Side-chain replacements in a nanobody against an Aspergillus EthD domain-containing protein

The nanobody covers a patch of the Aspergillus EthD domain-containing protein where helices meet a loop. The helices present aromatic rings bordered by polar and charged groups, and the loop adds a histidine and a proline. All structures and binding outcomes described here come from computational prediction, and none is measured.

Target sequence: MPKDLTFNVHYTDEFSHNFYGDGKKLAGNMREIYHDQNIEFPDDFDSTMTVPPVHFMQVSASDDVDVEKLKAVHVPAGLDVEIHEWHM

Starting nanobody sequence: QVQLVETGGGLVQAGGSLRLSCAASGNTSRIYITGWYRQAPGKQRELVAAITRGGNTGYADSVQGRFTISRDNAKNAVYLQMNSLTPEDTAVYFCNADLVGEIVSSDDARYWGQGTQVTVSS

Computed backbone of the complex, before any changes:
Amino acid sequence: MPKDLTFNVHYTDEFSHNFYGDGKKLAGNMREIYHDQNIEFPDDFDSTMTVPPVHFMQVSASDDVDVEKLKAVHVPAGLDVEIHEWHM
Amino acid sequence: QVQLVETGGGLVQAGGSLRLSCAASGNTSRIYITGWYRQAPGKQRELVAAITRGGNTGYADSVQGRFTISRDNAKNAVYLQMNSLTPEDTAVYFCNADLVGEIVSSDDARYWGQGTQVTVSS
């Protein structure tokens, strides 16, 4: 059965936000970071209307993906990535 | 693993220009971000500029409009063109590389050069 994941992305500062971008730009950067992990990301990131916004993406991954290994993947400086697995 | 070597530092008068180079060797295909940091005596190291493998660039507010980061993929090199220098730009400048791929530990994915001194006289 596929795994349903949520990727929440936080920037450590305003420089990192401008550098990595949001939306499609952020999605492109996330593909680079996780390209070896057998995940297909959507083309875009959503964000909340909060201050600061929370940038998030819903991802369906194959059932052989190791979520704990995903959580250990190196994230470049300026990003903080939280991955949550959902079972519904 | 990756080795980084900075060159191009030196003494320059205020208003002048310098160009720093960061040459990378080793497993360079995994470099995702190359950045320039600087550290003045008694201060914390601060990010100056960064460039991604895809060509996205970013700059600290204090250097925006004066400094330009660029890369030459054929030479595995990243450059920092520094114009309109002021004495406040005086620091040791460090090149840094952030790697991606099969690396699972964040602390093992960052590499630093030894630094190059930039001194701007009034």

Numbering runs sequentially along each chain, without an antibody scheme, and every replacement is in the binder. At the start, binder Tyr32 and Ile33 in CDR1 reach from the target's helical surface to its loop residue Pro76. Framework Leu47 rests on target Phe15. In CDR2, Ala50 and Thr52 lie against target Phe19, and Arg53 forms a salt bridge with target Glu32. In CDR3, Asp98 meets target Pro76 and Ala77, and Ala109 touches target His74.

The variant with p.Gly58Leu and p.Asp98Gln underperforms the starting design in silico. Binder Gly58 only grazes target Phe15 and Phe19, whereas Asp98 lies against target Pro76 and hydrogen-bonds to the Ala77 backbone. The variant has no reliable pose, so either added bulk in CDR2 or loss of the acidic group could be responsible.

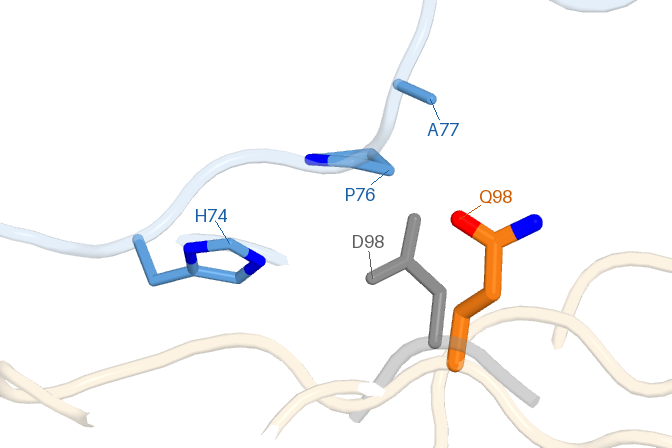
Position 98 with p.Asp98Gln beside target His74, Pro76 and Ala77, with the old side chain gray, the new one orange and target residues blue. The close-ups each come from a single predicted structure, whose polar contacts are dashed; only those that persist from model to model count as bonds in the text.

With p.Ile51Val and p.Ser106Asp, predicted affinity is essentially unchanged. Either side chain at binder position 51 just brushes target Phe19. Asp106 turns a faint contact with target His74 into a hydrogen bond, and binder Ile103 settles on target Ala72. These additions bring no net advantage, and the starting design is kept.

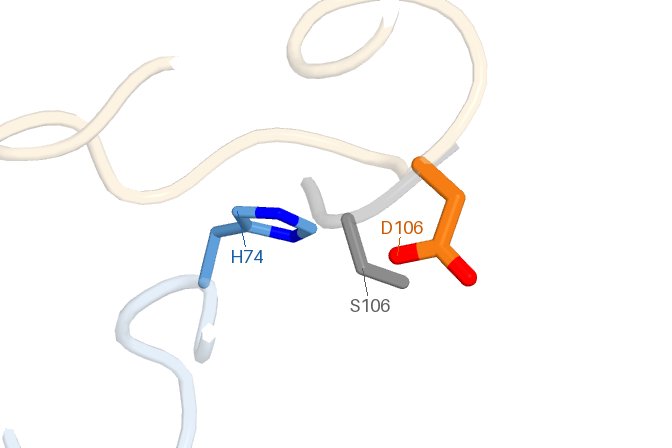
The p.Ser106Asp replacement next to target His74.

Combining p.Asp98Leu and p.Gly101Ser is computed to be unfavorable. A leucine side chain cannot make aspartate's hydrogen bond to the target Ala77 backbone. Serine restricts CDR3 at a glycine lying near target Asp36 and Gln37. Both are plausible costs, but the pose is too uncertain to distinguish them.

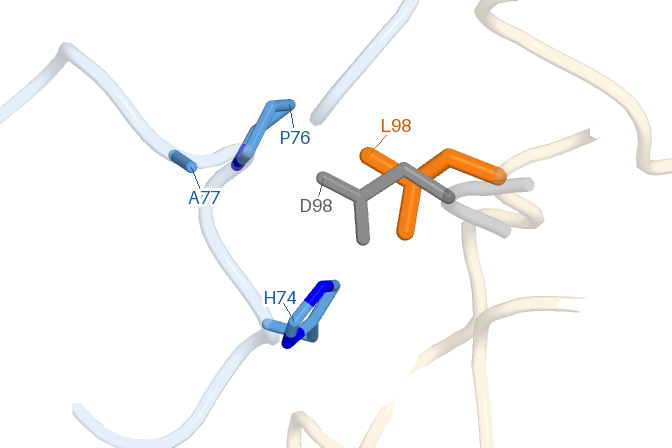
The p.Asp98Leu replacement with target His74, Pro76 and Ala77.

A variant carrying p.Asn56Tyr, p.Thr57Ile, p.Gly101Val and p.Ser106Asp scores below the starting design. All four original residues are peripheral, with binder Asn56 and Thr57 skimming target Phe19, and no dependable pose emerges. Since Asp106 is tolerated in an earlier variant, suspicion falls on the three larger, more hydrophobic side chains.

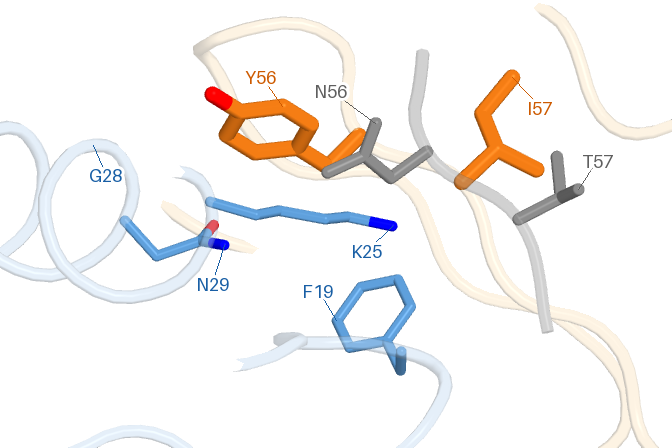
The p.Asn56Tyr and p.Thr57Ile replacements near target Phe19, Lys25, Gly28 and Asn29.

The modelled interaction gets weaker with p.Thr52Tyr and p.Tyr59Trp. Binder Thr52 already fits against target Phe19, while Tyr59 hardly reaches target Phe15. Larger rings may crowd this aromatic surface, although the prediction does not settle on a placement that would show it.

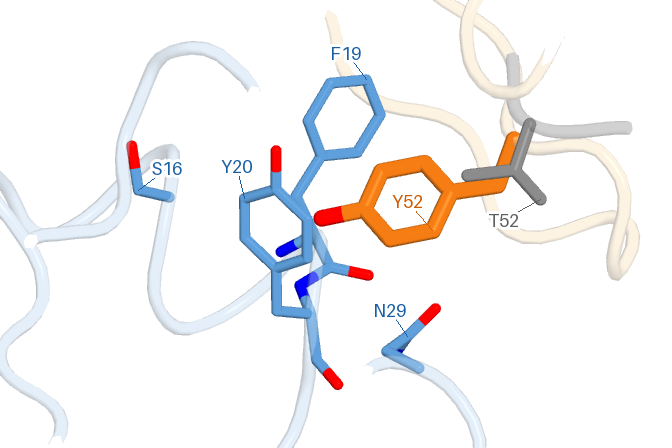
The p.Thr52Tyr replacement among target Ser16, Phe19, Tyr20 and Asn29.

The pair p.Tyr32Leu and p.Val104Leu scores about level with the starting design, which stays in place. Binder Tyr32 hydrogen-bonds to target Asn29 and lies against Glu32 and Pro76, and binder Val104 grazes target Ala72. Leucine keeps hydrophobic bulk at position 32 without the hydroxyl. The pose is unreliable, so this is only weak evidence that the hydrogen bond is dispensable.

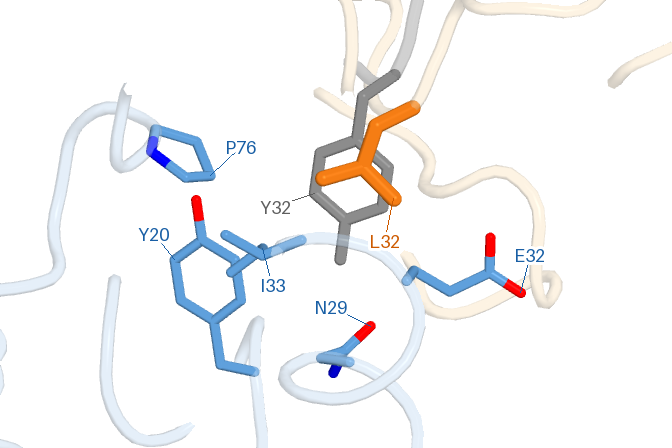
The p.Tyr32Leu replacement surrounded by target Tyr20, Asn29, Glu32, Ile33 and Pro76.

Predicted affinity decreases with p.Tyr32Phe, p.Gly58Pro, p.Tyr59Val and p.Gly101Asn. Phenylalanine preserves the ring at binder position 32, while the other replacements remove two flexible glycines and shrink a side chain near target Phe15. With no trustworthy pose, the loss cannot be assigned to any one of them.

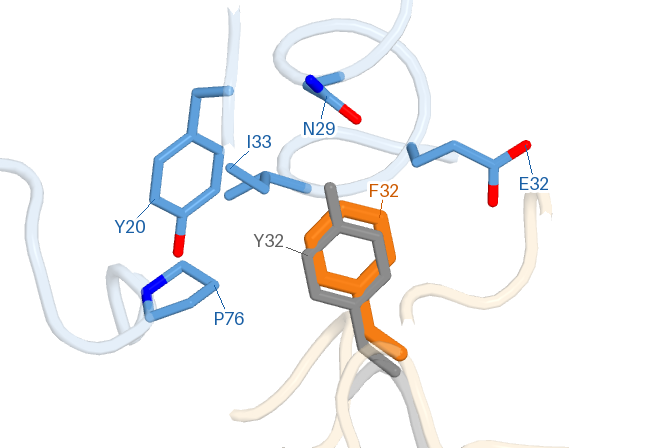
The p.Tyr32Phe replacement with target Tyr20, Asn29, Glu32, Ile33 and Pro76.

Together, p.Ile51Lys, p.Asn56Ala, p.Thr57Lys and p.Asp98Tyr underperform in silico. The three CDR2 positions originally have only slight contact with target Phe19, and two now carry positive charges. A bulky ring also displaces the acidic group that bonds to target Ala77. Where this variant sits is unresolved, leaving the cause open.

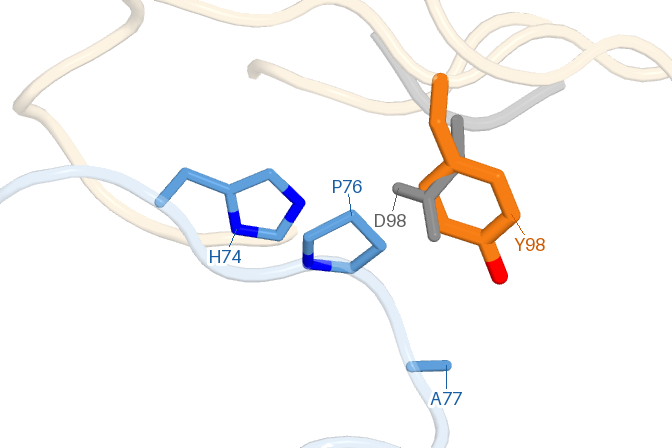
The p.Asp98Tyr replacement beside target His74, Pro76 and Ala77.

The variant with p.Ile33Pro and p.Asp98Leu scores below the starting design. Binder Ile33 spans target Phe19, Tyr20 and Pro76, and proline would shorten that reach and constrain the backbone. No firm pose is obtained. Each variant so far that removes the acid at binder position 98 fares worse, though always alongside other changes.

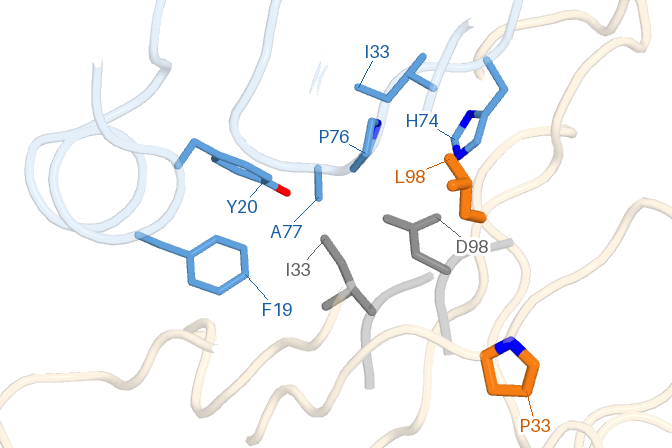
The p.Asp98Leu and p.Ile33Pro replacements with target Phe19, Tyr20, Ile33, His74, Pro76 and Ala77.

Introducing p.Tyr32Asp, p.Tyr59His, p.Ser105Arg and p.Ala109Phe weakens the modelled interaction. Binder Ser105 has no stable target contact, Tyr59 has little, and Ala109 touches target His74. Aspartate at position 32 removes a ring and would put negative charge beside target Glu32. Repulsion is a reasonable guess, but the variant cannot be placed with confidence.

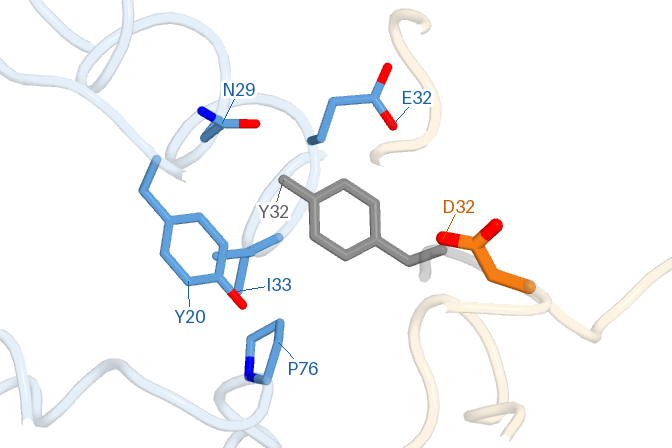
The p.Tyr32Asp replacement, with the variant laid onto the earlier design's pose, near target Tyr20, Asn29, Glu32, Ile33 and Pro76.

With p.Ala50Pro and p.Glu102Leu, predicted affinity increases. Binder Ala50 touches only target Phe19, whereas Pro50 meets both Phe15 and Phe19, a suitable setting for its nonpolar ring. Binder Glu102 lies marginally against target Asp36, another acid, while Leu102 makes a main-chain hydrogen bond with the target His74 backbone. Elsewhere, binder Arg30 gains a salt bridge to target Asp36, Tyr32 reaches target Tyr20, and Asn56 bonds to the target Phe19 backbone. Fuller packing and relief of like charges may both contribute. This becomes the best design so far.

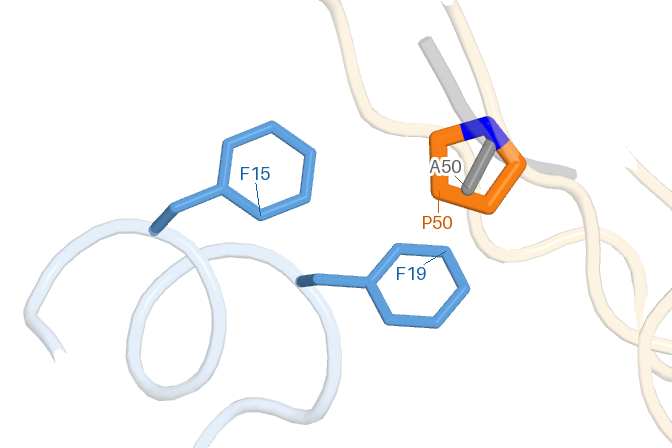
The p.Ala50Pro replacement against target Phe15 and Phe19.

Adding p.Arg53Glu and p.Leu102Gly to that design is computed to be unfavorable, and neither is kept. Reversing the charge at binder position 53 sets an acid where arginine pairs with target Glu32. Glycine could still form the backbone bond to target His74, but may leave CDR3 too mobile. Both explanations are tentative because the pose is uncertain.

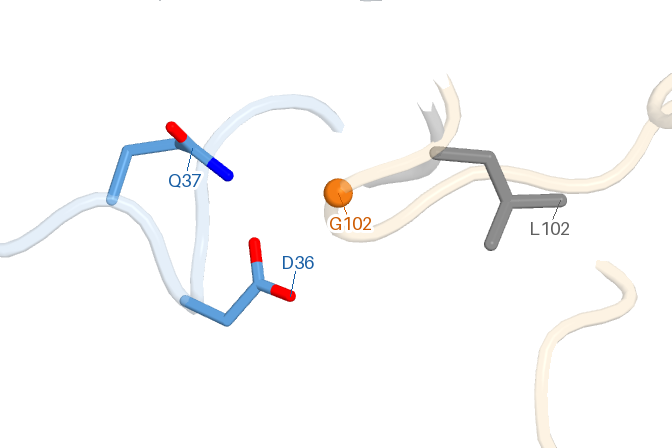
The p.Leu102Gly replacement with target Asp36 and Gln37.

The variant with p.Ile51Met and p.Arg110Thr roughly ties the best design so far and is set aside. Binder Met51, like isoleucine, scarcely reaches target Phe19, and neither residue at position 110 holds a target contact. Binder Asp98 loses its hydrogen bond to the target Ala77 backbone without an evident penalty, so that bond appears not to be essential.

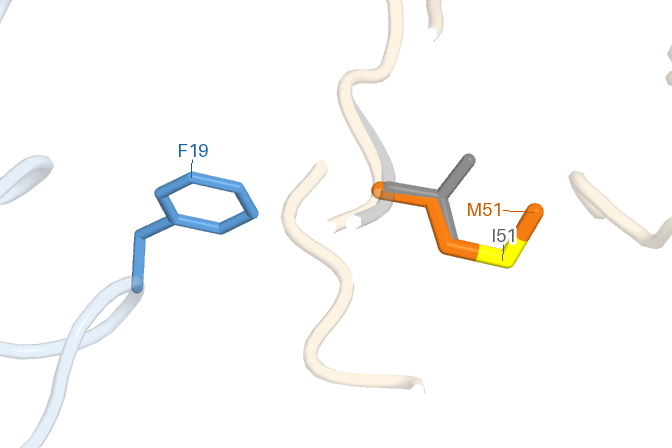
The p.Ile51Met replacement near target Phe19.

The combination of p.Tyr32Phe and p.Ala109Trp outperforms the best design so far in silico. Binder Phe32 gives up the hydrogen bond to target Asn29 but keeps the ring's contacts with Tyr20, Asn29, Glu32, Ile33 and Pro76. Trp109 offers target His74 a broader face than alanine does. Binder Gly101 now bonds backbone to backbone with target His74, and Leu102 rests on target Lys69 and Ala72. The binder's Arg30 salt bridge disappears, as do hydrogen bonds from Asn56 to target Phe19 and from Asp98 to target His74. Better seating of CDR3 may outweigh these losses. Both replacements are carried forward.

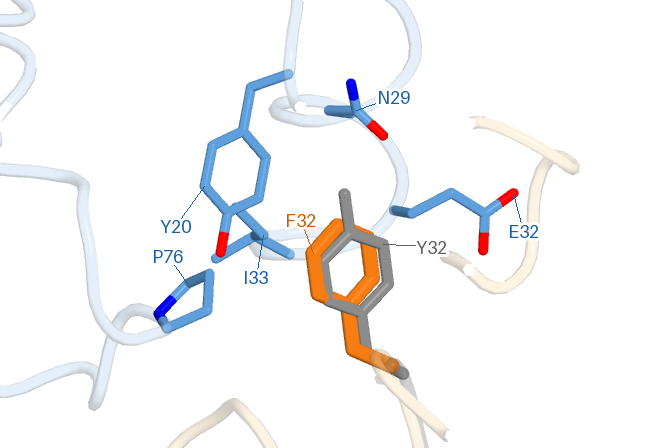
The p.Tyr32Phe replacement amid target Tyr20, Asn29, Glu32, Ile33 and Pro76.

Predicted affinity decreases sharply with p.Phe32Trp and p.Leu102Phe. Binder Phe32 is already closely surrounded by target side chains, and Leu102 fits against target Lys69, Ala72 and Val73. Enlarging them may overfill one or both sites, though there is no credible pose to confirm a clash.

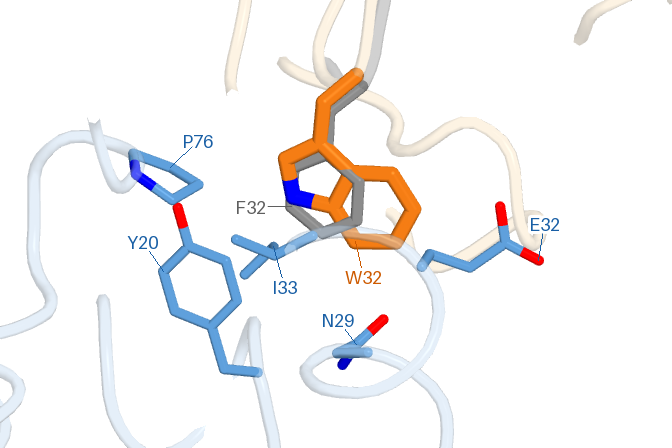
The p.Phe32Trp replacement with target Tyr20, Asn29, Glu32, Ile33 and Pro76.

A variant with p.Phe32Tyr, p.Ile33Val, p.Pro50Ala and p.Trp109Ala scores far below the best design so far. Binder Tyr32 regains its hydrogen bond to target Asn29 but no longer packs against target Tyr20 or Ile33. Binder Val33 falls short of target Pro76, Ala50 loses target Phe15, and Ala109 offers target His74 less surface. The binder also loses the Gly101 backbone bond, the Asn56 bond to target Asn29 and the Leu102 contact with target Lys69. Its Arg30 salt bridge and Asp98 bond to target His74 return, which suggests that these polar links cannot make up for the poorer fit.

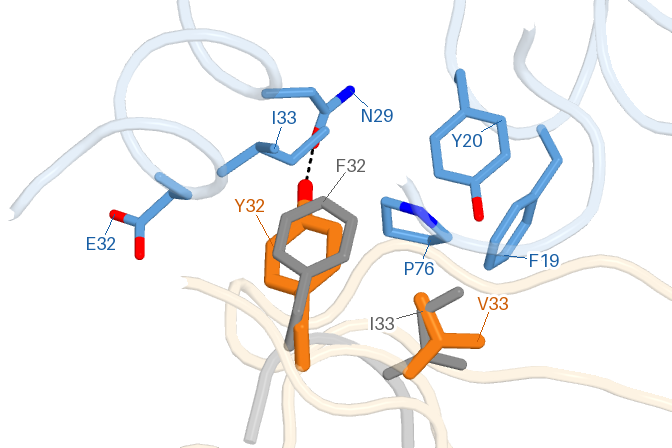
The p.Phe32Tyr and p.Ile33Val replacements with target Phe19, Tyr20, Asn29, Glu32, Ile33 and Pro76.

The modelled interaction gets stronger with p.Ile33Val, p.Asp98Glu, p.Ile103Arg and p.Asp108Glu, and all four are retained. In the best design so far, binder Asp98 has no stable target contact. The longer Glu98 lies against target Pro76 and Ala77 and hydrogen-bonds to the Ala77 backbone. Binder Val33 keeps target Phe19 and Tyr20 but lets go of Pro76, and Thr52 gains target Tyr20. Arg103 gives up isoleucine's contact with target His74, and position 108 stays clear of the target. Glutamate's extra reach is a plausible source of the gain, although it is not tested alone.

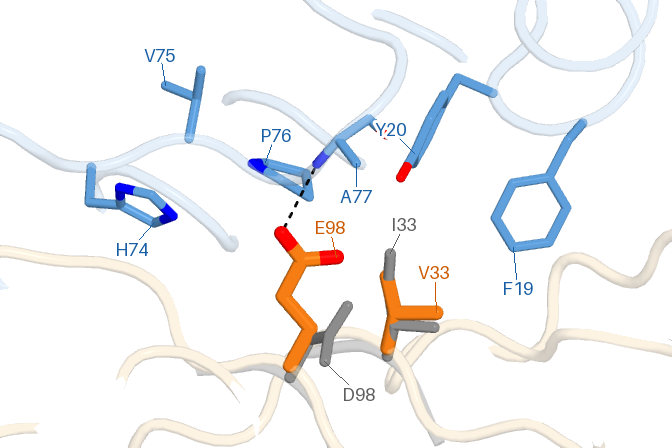
The p.Ile33Val and p.Asp98Glu replacements with target Phe19, Tyr20, His74, Val75, Pro76 and Ala77.

Introducing p.Ile51Trp and p.Leu99Phe is computed to be strongly unfavorable. Like the residues they replace, binder Trp51 and Phe99 merely brush target Phe19 and His74, respectively. Binder Asn56 gains contact with target Phe19, but Val33 loses it, and Val100 loses target Val75. The large rings may disturb their neighbors while adding little interface themselves.

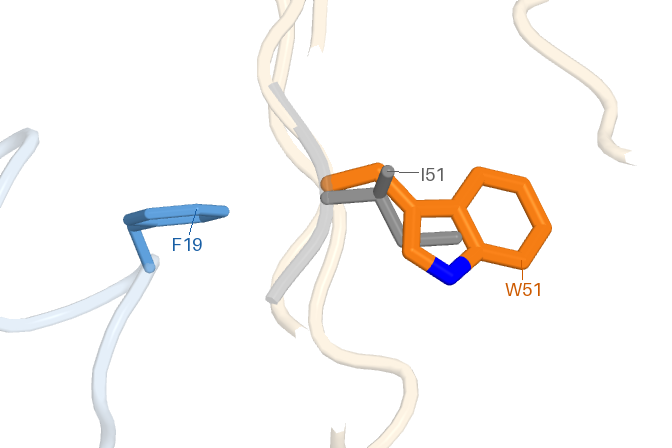
The p.Ile51Trp replacement near target Phe19.

The best design overall carries p.Tyr32Phe, p.Ile33Val, p.Ala50Pro, p.Asp98Glu, p.Glu102Leu, p.Ile103Arg, p.Asp108Glu and p.Ala109Trp. It scores far above the starting design, and its predicted interface is of moderate confidence.

Final nanobody sequence: QVQLVETGGGLVQAGGSLRLSCAASGNTSRIFVTGWYRQAPGKQRELVAPITRGGNTGYADSVQGRFTISRDNAKNAVYLQMNSLTPEDTAVYFCNAELVGLRVSSDEWRYWGQGTQVTVSS

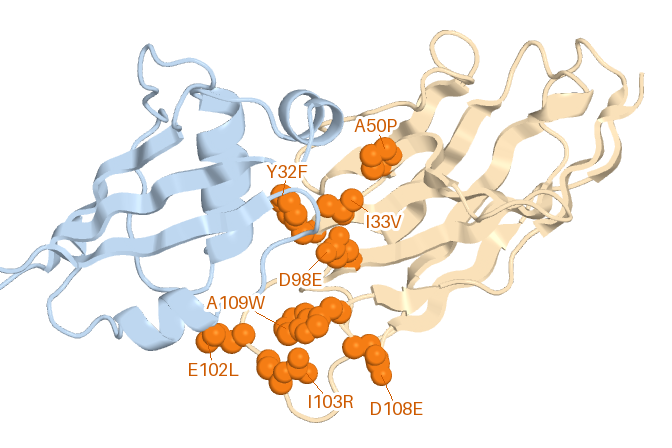
The whole final complex, with the target pale blue, the binder pale orange and side chains that differ from the start as orange spheres.

The predictions favor close nonpolar packing on this target's helices. Binder Phe32 sits among target Tyr20, Asn29, Glu32, Ile33 and Pro76, with no apparent need for a hydroxyl. Compact side chains, binder Val33, Leu47, Pro50 and Thr52, cover the aromatic patch of target Phe15, Phe19 and Tyr20. At the polar rim, binder Asn56 rests on target Lys25 and hydrogen-bonds to Asn29.

Along the target's loop, the models favor a long acidic side chain at binder position 98 to reach the Ala77 backbone, and valine at 100 against target Ile33, Val75 and Pro76. They also favor glycine at 101 for the backbone bond to target His74, leucine at 102 against target Lys69, Ala72 and Val73, and tryptophan at 109 against His74.

The changes to avoid are those found only in variants with weaker predicted binding: tryptophan or aspartate at binder position 32, large rings at 51, 52, 99 or 102, glutamate at 53, uncharged residues at 98, and loss of glycine at 58 or 101. Because every variant combines replacements, these preferences are inferences, and they are least certain where no reliable pose is obtained.